# Redesigning an antibody Fv against a Brevibacterium DUF1707 SHOCT-like domain

The Fv covers a helical face of this Brevibacterium DUF1707 SHOCT-like domain-containing protein, where acidic side chains sit beside small and hydrophobic ones. Every structure and binding effect here is computed, not measured.

Target: MNHSDDPVVRIRIGHAECEAVIDTLRDAAADGRLTLDELDERIGCAAEARVFGDVDALVADLPVRRPSDQLRPLSAPH

Starting Fv: VH: EVQLQQSGPELVKPGASVKISCKASGYDFTKRYINWVKQSHGKSLEWIGNIDPEDGDTSYNQKFKGKATLTVDKSSTTAYMELRSLTSEDSAVYYCTRSGKYPRRFNYWGQGTTLTVSS VL: DIVMTQSHKFMSTSVGDRVSITCKASQDVSIKLAWYQQKPGQSPKLLIYSAKYRKTGVPDRFTGSGSGTDFTFTISSVQAEDLAVYYCQQSDSTPFTFGGGTKLEIK

Predicted structure:
């Protein structure tokens, strides 16, 4: 259910979501999943992100839950 | 380690052309833009333009259209800037510098190429 | 073109002092502002991007703040090796433009 027309990805992020993504990216670099060059590039993208879709893309190749998934209930209504 | 290695200093006469090279290493050359920046003595830094090494697409500062031409050779991971119809006002240090495609910040710089245009 | 203005061309300070360098954009650039250090005889080096984020490896004494049109770069405790010219640069729109630079002199 993770298509470009999913309304959750258009919900705006705040400072808390931005900093959480940056922490996730730093952890990935510490684990050797990102080079320092890749880390700096992705932090710059996160700093300028406006919606969950922007930050979901920054962790798409990492073994972490997407930021937008925090907005979805575990048992979605019909 | 990301490195940008530029060709050596140039001393040329007015009216000539020059081609400055920038050899990139330590990253996927096609994934980042190469930008060019002019630094004149006693003046600030001026962005000349950039090039996407993937497809050769360029963007120029209007001040440098007709003066500068940017190209790349993917097989040698080298970017080039040609400056034509040189005058003394073109005397400067020229840098190649790398940016991401978004956002645009210049995170690695070549060592600079000094161009002197003298009669 | 967006004009970037650094009001002080020169600043003199002593080791251990706190110094702040300002940069003003002629129009709103959001947080799309970077700070560069250029030591004598060297290429510029990126220190701060997106107004406040340090590039990996940059000491934490270097900080940035601001948004919109007014930006500040601060060195919390100046070291002798901080002798350099400091430039701001906006990346909101082309042509990307730089401030005139502020030369920091260390006594």
């Amino acid at each position: 259910m993770n298509h470009s027309d999913d309304p959750v990805v258009r919900i705006r992020i705040g400072h808390a979501e931005c900093e959480a993504v940056i922490d996730t990216l730093r952890d990935a670099a510490a684990d050797g999943r990102l080079t320092l060059d890749e880390l700096d590039e992705r932090i710059g993208c996160a700093a300028e992100a406006r919606v969950f879709g922007d930050v979901d893309a920054l962790v798409a190749d990492l073994p972490v839950r997407r930021p937008s998934d925090q907005l979805r209930p575990l048992s979605a209504p019909h | 380690e990301v490195q940008l290695q530029q060709s050596g200093p140039e001393l040329v006469k007015p009216g000539a052309s020059v081609k400055i090279s920038c050899k990139a290493s330590g990253y996927d050359f096609t994934k980042r833009y190469i930008n060019w920046v002019k630094q004149s003595h006693g003046k600030s830094l001026e962005w000349i333009g950039n090039i996407d090494p993937e497809d050769g697409d360029t963007s120029y500062n209007q001040k440098f259209k007709g003066k500068a031409t940017l190209t790349v050779d993917k097989s040698s991971t080298t970017a080039y800037m040609e400056l034509r119809s040189l005058t003394s006002e073109d005397s400067a240090v020229y840098y190649c510098t790398r940016s991401g495609k978004y956002p645009r910040r210049f995170n690695y710089w070549g060592q600079g190429t000094t161009l002197t245009v003298s009669s | 073109d967006i004009v970037m203005t650094q009001s002080h061309k020169f600043m003199s300070t002593s080791v251990g002092d706190r110094v702040s360098i300002t940069c003003k954009a002629s129009q709103d650039v959001s947080i799309k502002l970077a700070w560069y250090q250029q030591k004598p005889g060297q290429s510029p080096k990126l220190l701060i991007y997106s107004a406040k984020y340090r590039k990996t490896g940059v000491p934490d004494r270097f900080t940035g703040s601001g948004s919109g049109t007014d930006f500040t770069f601060t060195i919390s405790s100046v070291q002798a090796e901080d002798l350099a010219v400091y430039y701001c640069q906006q990346s909101d729109s082309t042509p990307f433009t730089f401030g005139g630079g502020t030369k920091l002199e260390i006594k």

Numbering is sequential along each chain. Antibody residues are marked heavy or light, and unmarked ones are the target's. The baseline is the best design so far.

## Heavy R32V and light I31T

Heavy Arg32 forms a salt bridge with Asp37, and light Ile31 packs against Ala47 and Glu48. Predicted binding after these replacements is sharply reduced. No reliable pose emerges, possibly because a charge pair and hydrophobic packing are disturbed together.

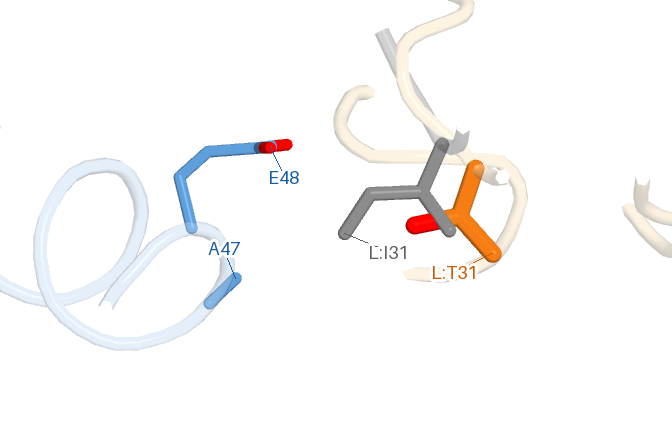
Light I31T near Ala47 and Glu48, with the old side chain gray, the new one orange and the target's residues blue. Here and below, any dashes link polar atoms that lie close in one sampled model; the text goes by what most predictions agree on, which may be fewer bonds.

## Heavy R98W/G100D and light S50L

Heavy Arg98 pairs with Asp37, heavy Gly100 grazes Glu41, and light Ser50 hydrogen-bonds to Glu48. The modeled interface is much worse than the baseline's. The Fv cannot be placed confidently, and losing two polar partners for acids may be why.

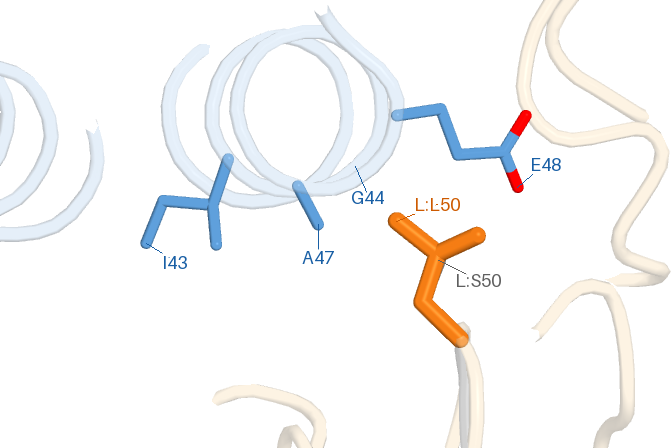
Light S50L overlaid on the earlier pose, near Ile43, Gly44, Ala47 and Glu48.

## Heavy Y102N/P103T and light S50K

Heavy Tyr102 brushes Glu41 and Cys45, heavy Pro103 rests on Gly44, Cys45 and Glu48, and light Ser50 bonds to Glu48. When this variant is modeled, the complex is strongly destabilized. Without a trustworthy pose, contacts cannot explain it.

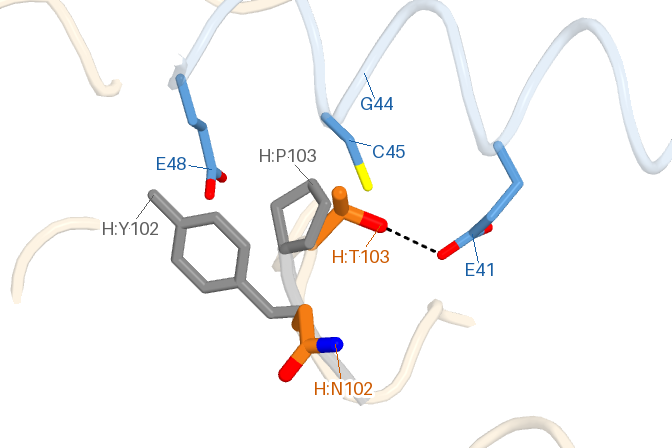
Heavy Y102N/P103T near Glu41, Gly44, Cys45 and Glu48.

## Heavy R105N and light T56H

Heavy Arg105 pairs with Glu41 and bonds to the Asp40 backbone. Light Thr56 touches Leu36 and hydrogen-bonds to Asp40. Predicted recognition is far better, making this the baseline.

Light His56 keeps those contacts and adds packing on Asp37 and Asp40. Heavy Asn105 has no steady partner, but heavy Arg32 picks up Glu41 and light Tyr49 bonds to Asp40. The broader hold around Asp40 plausibly helps, though neither replacement is tested alone.

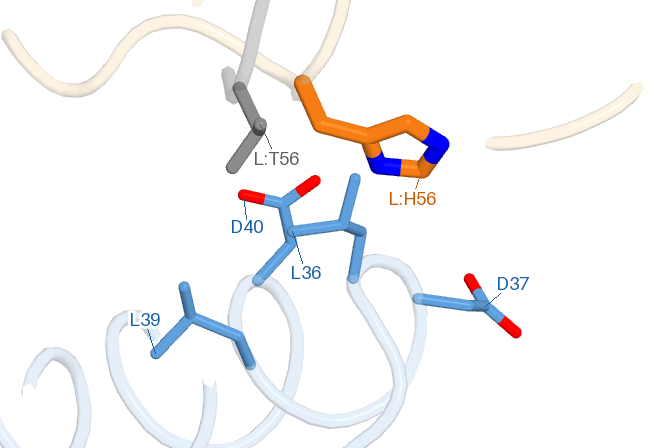
Light T56H near Leu36, Asp37, Leu39 and Asp40.

## Heavy Y108M and light K32R/S50T

Heavy Tyr108 hydrogen-bonds to Asp37, light Lys32 lies against Glu48, and light Ser50 skims Gly44, Ala47 and Glu48. Binding is predicted to fall. Light Arg32 gains a salt bridge with Glu48, but heavy Met108 lets go of Asp37, which may cost more.

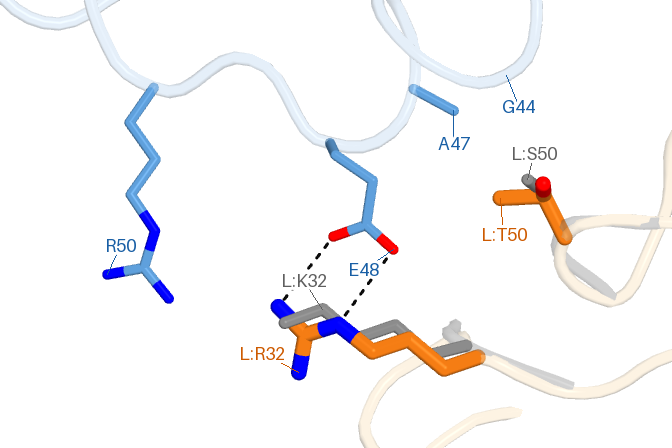
Light K32R/S50T near Gly44, Ala47, Glu48 and Arg50.

## Heavy N105L and light K55R

Heavy Asn105 has no steady contact, and light Lys55 just reaches Asp40. The computed interface improves on the baseline, so both replacements stay. Heavy Leu105 packs on Asp40 and Glu41, while light Arg55 forms a salt bridge with Asp37. Two underused positions now engage the target, which probably explains the gain.

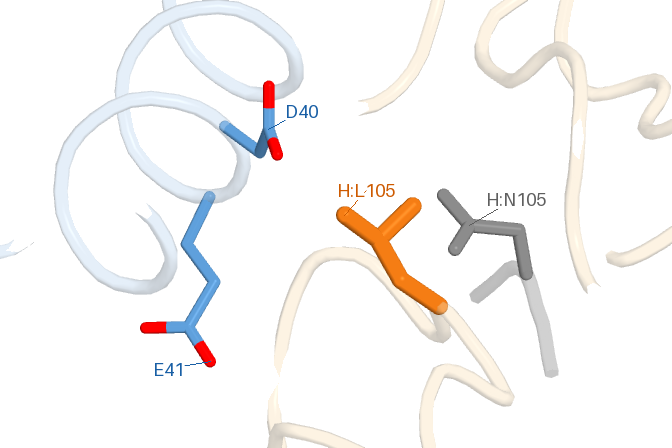
Heavy N105L near Asp40 and Glu41.

## Light R55H/H56L

Light Arg55 pairs with Asp37, while light His56 packs on Leu36 and Asp37 and bonds to Asp40 and the Leu36 backbone. The modeled complex is severely destabilized, with no dependable pose. Histidine is mostly neutral and leucine's side chain cannot hydrogen-bond, so both likely suit these acids poorly.

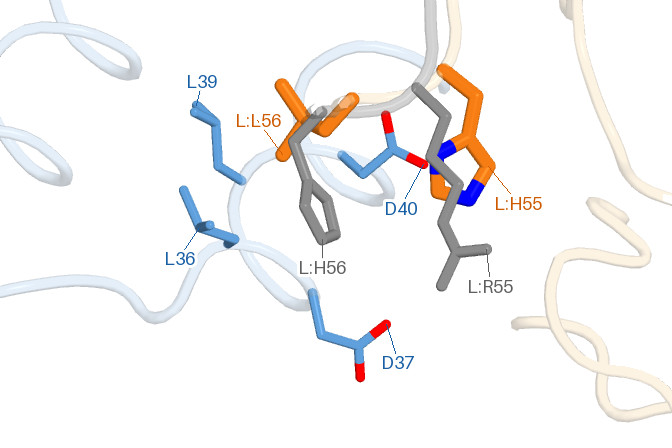
Light R55H/H56L near Leu36, Asp37, Leu39 and Asp40.

## Heavy R104K and light H56T

Heavy Arg104 has no steady partner, whereas light His56 spans Leu36, Asp37 and Asp40. Predicted recognition is poorer in this variant. Light Thr56 still bonds to Asp40 but loses Asp37 and the Leu36 backbone bond, and light Arg55 loses its salt bridge. Since heavy Lys104 also has no steady contact, the histidine's removal is the likelier cause.

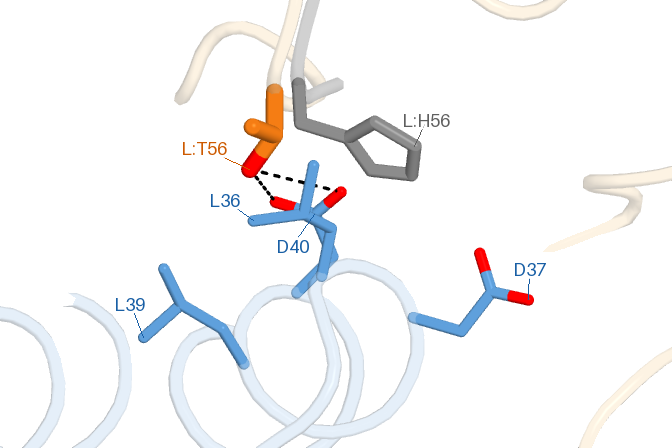
Light H56T near Leu36, Asp37, Leu39 and Asp40.

## Heavy G100D/P103S/Y108R

Heavy Gly100 makes no steady contact, heavy Pro103 packs on Glu41, Gly44 and Cys45, and heavy Tyr108 bonds to Asp37. Predicted binding improves, and all three carry forward.

Heavy Arg108 forms a salt bridge with Asp37, while heavy Arg98 and heavy Asn107 newly engage Glu41. These gains seem to outweigh the reduced packing of heavy Ser103 and the like charge that heavy Asp100 places beside Glu41.

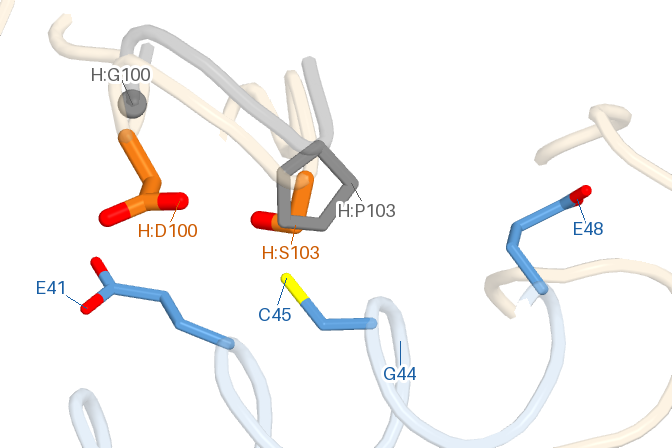
Heavy G100D/P103S near Glu41, Gly44, Cys45 and Glu48.

## Heavy Y102W/N107D and light H56T

Heavy Tyr102 grazes Cys45, heavy Asn107 bonds to Glu41, and light His56 holds Leu36, Asp37 and Asp40. The predicted interface is far worse than the baseline's, and the pose is uncertain. Heavy Asp107 would replace a hydrogen-bond donor with a repelling charge, perhaps compounding the histidine's loss.

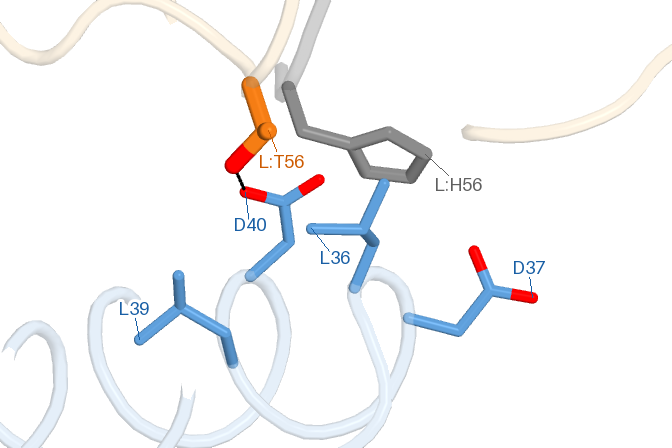
Light H56T beside Leu36, Asp37, Leu39 and Asp40.

## Heavy D100S/S103T/N107D

Heavy Asp100 and heavy Ser103 pack on Glu41, and heavy Asn107 bonds to it. Modeling gives a much less stable complex. The pose shifts: heavy Ser100 and heavy Thr103 meet Asp40, heavy Asp107 lands near the like-charged Asp37, and heavy Arg98 loses Glu41. Disrupting the network around Glu41 may drive the slip.

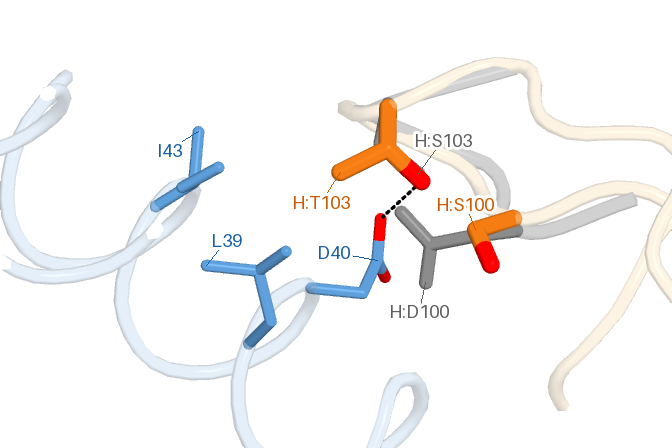
Heavy D100S/S103T near Leu39, Asp40 and Ile43, with the old binder overlaid on the new pose.

## Heavy D100Y and light Y53P/H56L

Heavy Asp100 touches Glu41, light Tyr53 covers Ile22, Ile43 and Ala47, and light His56 holds Leu36, Asp37 and Asp40. Computed recognition is much poorer, without a credible pose. Proline removes an aromatic ring and may distort CDR-L2 just as that loop loses its histidine.

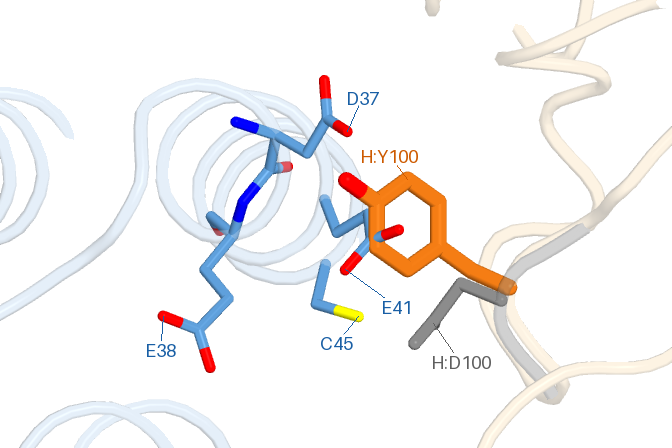
Heavy D100Y overlaid on the earlier pose, near Asp37, Glu38, Glu41 and Cys45.

## Heavy Y102G and light I31V/Y53F

Heavy Tyr102 skims Cys45, light Ile31 packs on Ala47 and Glu48, and light Tyr53 covers Ile22, Ile43 and Ala47. Binding is predicted to improve, giving a new baseline.

Light Val31 keeps Ala47, and light Phe53 keeps both isoleucines. Heavy Ser103 now bonds to the Glu41 backbone and packs on Gly44 and Cys45. Glycine next door may let the loop settle, although no replacement is isolated.

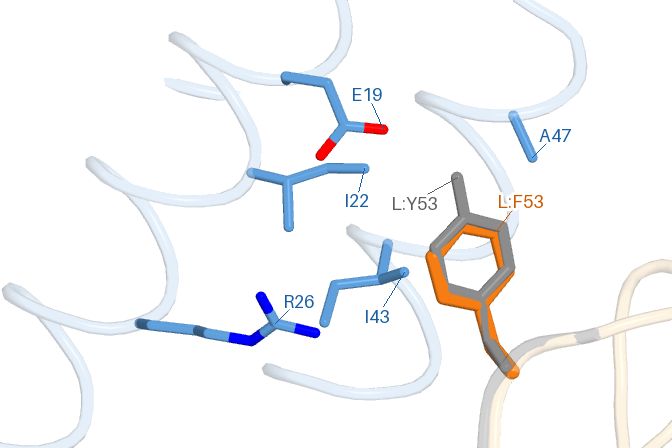
Light Y53F near Glu19, Ile22, Arg26, Ile43 and Ala47.

## Heavy S103T and light R55K

Heavy Ser103 bonds to the Glu41 backbone, and light Arg55 pairs with Asp37. The modeled interface is worse than the baseline's. Heavy Thr103 adds packing on Glu48 but drops the bond, and light Lys55 merely brushes Asp40. Both replacements look conservative, yet each loses a polar contact, the likely cost.

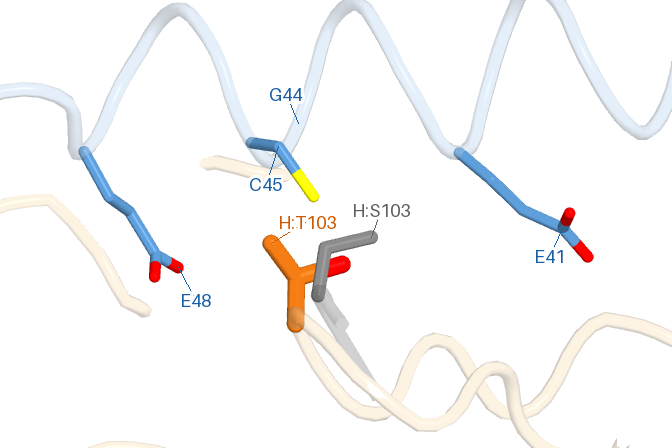
Heavy S103T near Glu41, Gly44, Cys45 and Glu48.

## Heavy D100K/S103K and light K32S

Heavy Asp100 touches Glu41, heavy Ser103 bonds to its backbone, and light Lys32 lies against Glu48. The modeled complex is greatly destabilized. Heavy Lys100 packs on Glu41 and Cys45, and heavy Lys103 and light Ser32 both engage Glu48. The backbone bond goes, as does light Val31's contact with Ala47, but this hardly explains so large a drop.

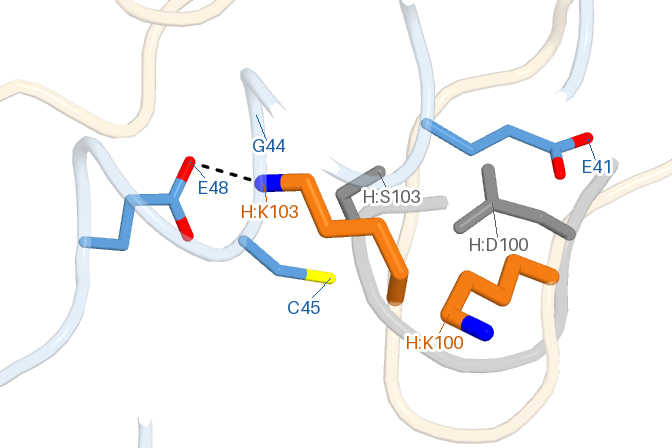
Heavy D100K/S103K near Glu41, Gly44, Cys45 and Glu48.

## Light Y49L/S50T/F53I

Light Tyr49, a framework residue, bonds to Asp40 and packs on Ile43 and Gly44. Light Ser50 skims Gly44 and Ala47, and light Phe53 covers Ile22 and Ile43. Predicted recognition is far poorer, with no convincing pose. Branched aliphatic side chains probably cannot replace the two flat rings and the tyrosine hydroxyl.

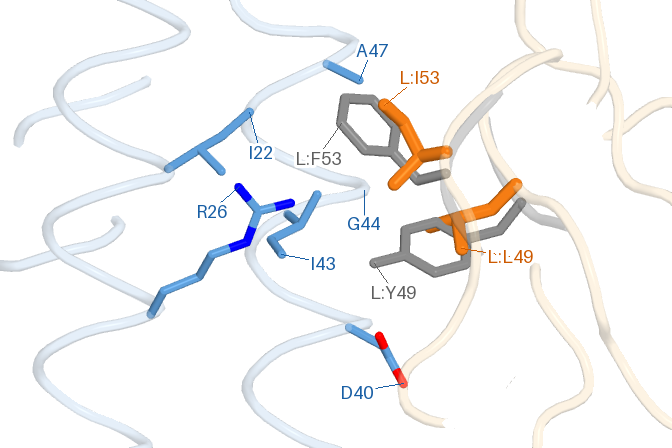
Light Y49L/F53I overlaid on the earlier pose, near Ile22, Asp40, Ile43 and Gly44.

## The resulting design and what the target wants

The best design carries heavy G100D/Y102G/P103S/R105L/Y108R and light I31V/Y53F/K55R/T56H. Its interface is modeled confidently and predicted to be far better than the starting one.

Final Fv: VH: EVQLQQSGPELVKPGASVKISCKASGYDFTKRYINWVKQSHGKSLEWIGNIDPEDGDTSYNQKFKGKATLTVDKSSTTAYMELRSLTSEDSAVYYCTRSDKGSRLFNRWGQGTTLTVSS VL: DIVMTQSHKFMSTSVGDRVSITCKASQDVSVKLAWYQQKPGQSPKLLIYSAKFRRHGVPDRFTGSGSGTDFTFTISSVQAEDLAVYYCQQSDSTPFTFGGGTKLEIK

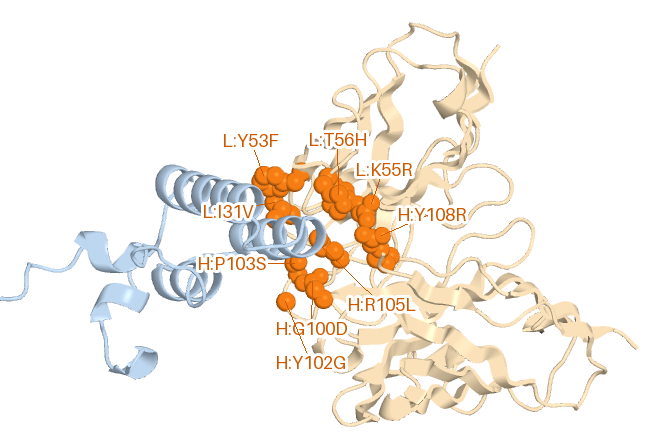
The final complex, with the target pale blue, the binder pale orange and side chains that differ from the start as orange spheres.

The predictions favor arginines around the acids: heavy 98, heavy 108 and light 55 at Asp37, heavy 32 and 98 at Glu41, and heavy 104 at Glu48. Asp40 suits hydrogen bonds from light Tyr49 and light His56, with heavy Leu105 packed alongside. Glu41 takes hydrogen bonds from heavy Asn107 and the small heavy Ser103. The hydrophobic patch of Ile22 and Ile43 suits aromatic rings at light 49 and 53.

Because replacements came in groups, the warnings are tentative. The predictions disfavor aspartate at heavy 107, threonine at heavy 103, and giving up light Arg55, light His56 or those rings. Charge alone is a poor guide, since the favored design keeps heavy Asp100 beside Glu41, while the variant with lysines at heavy 100 and 103 is predicted to bind far worse.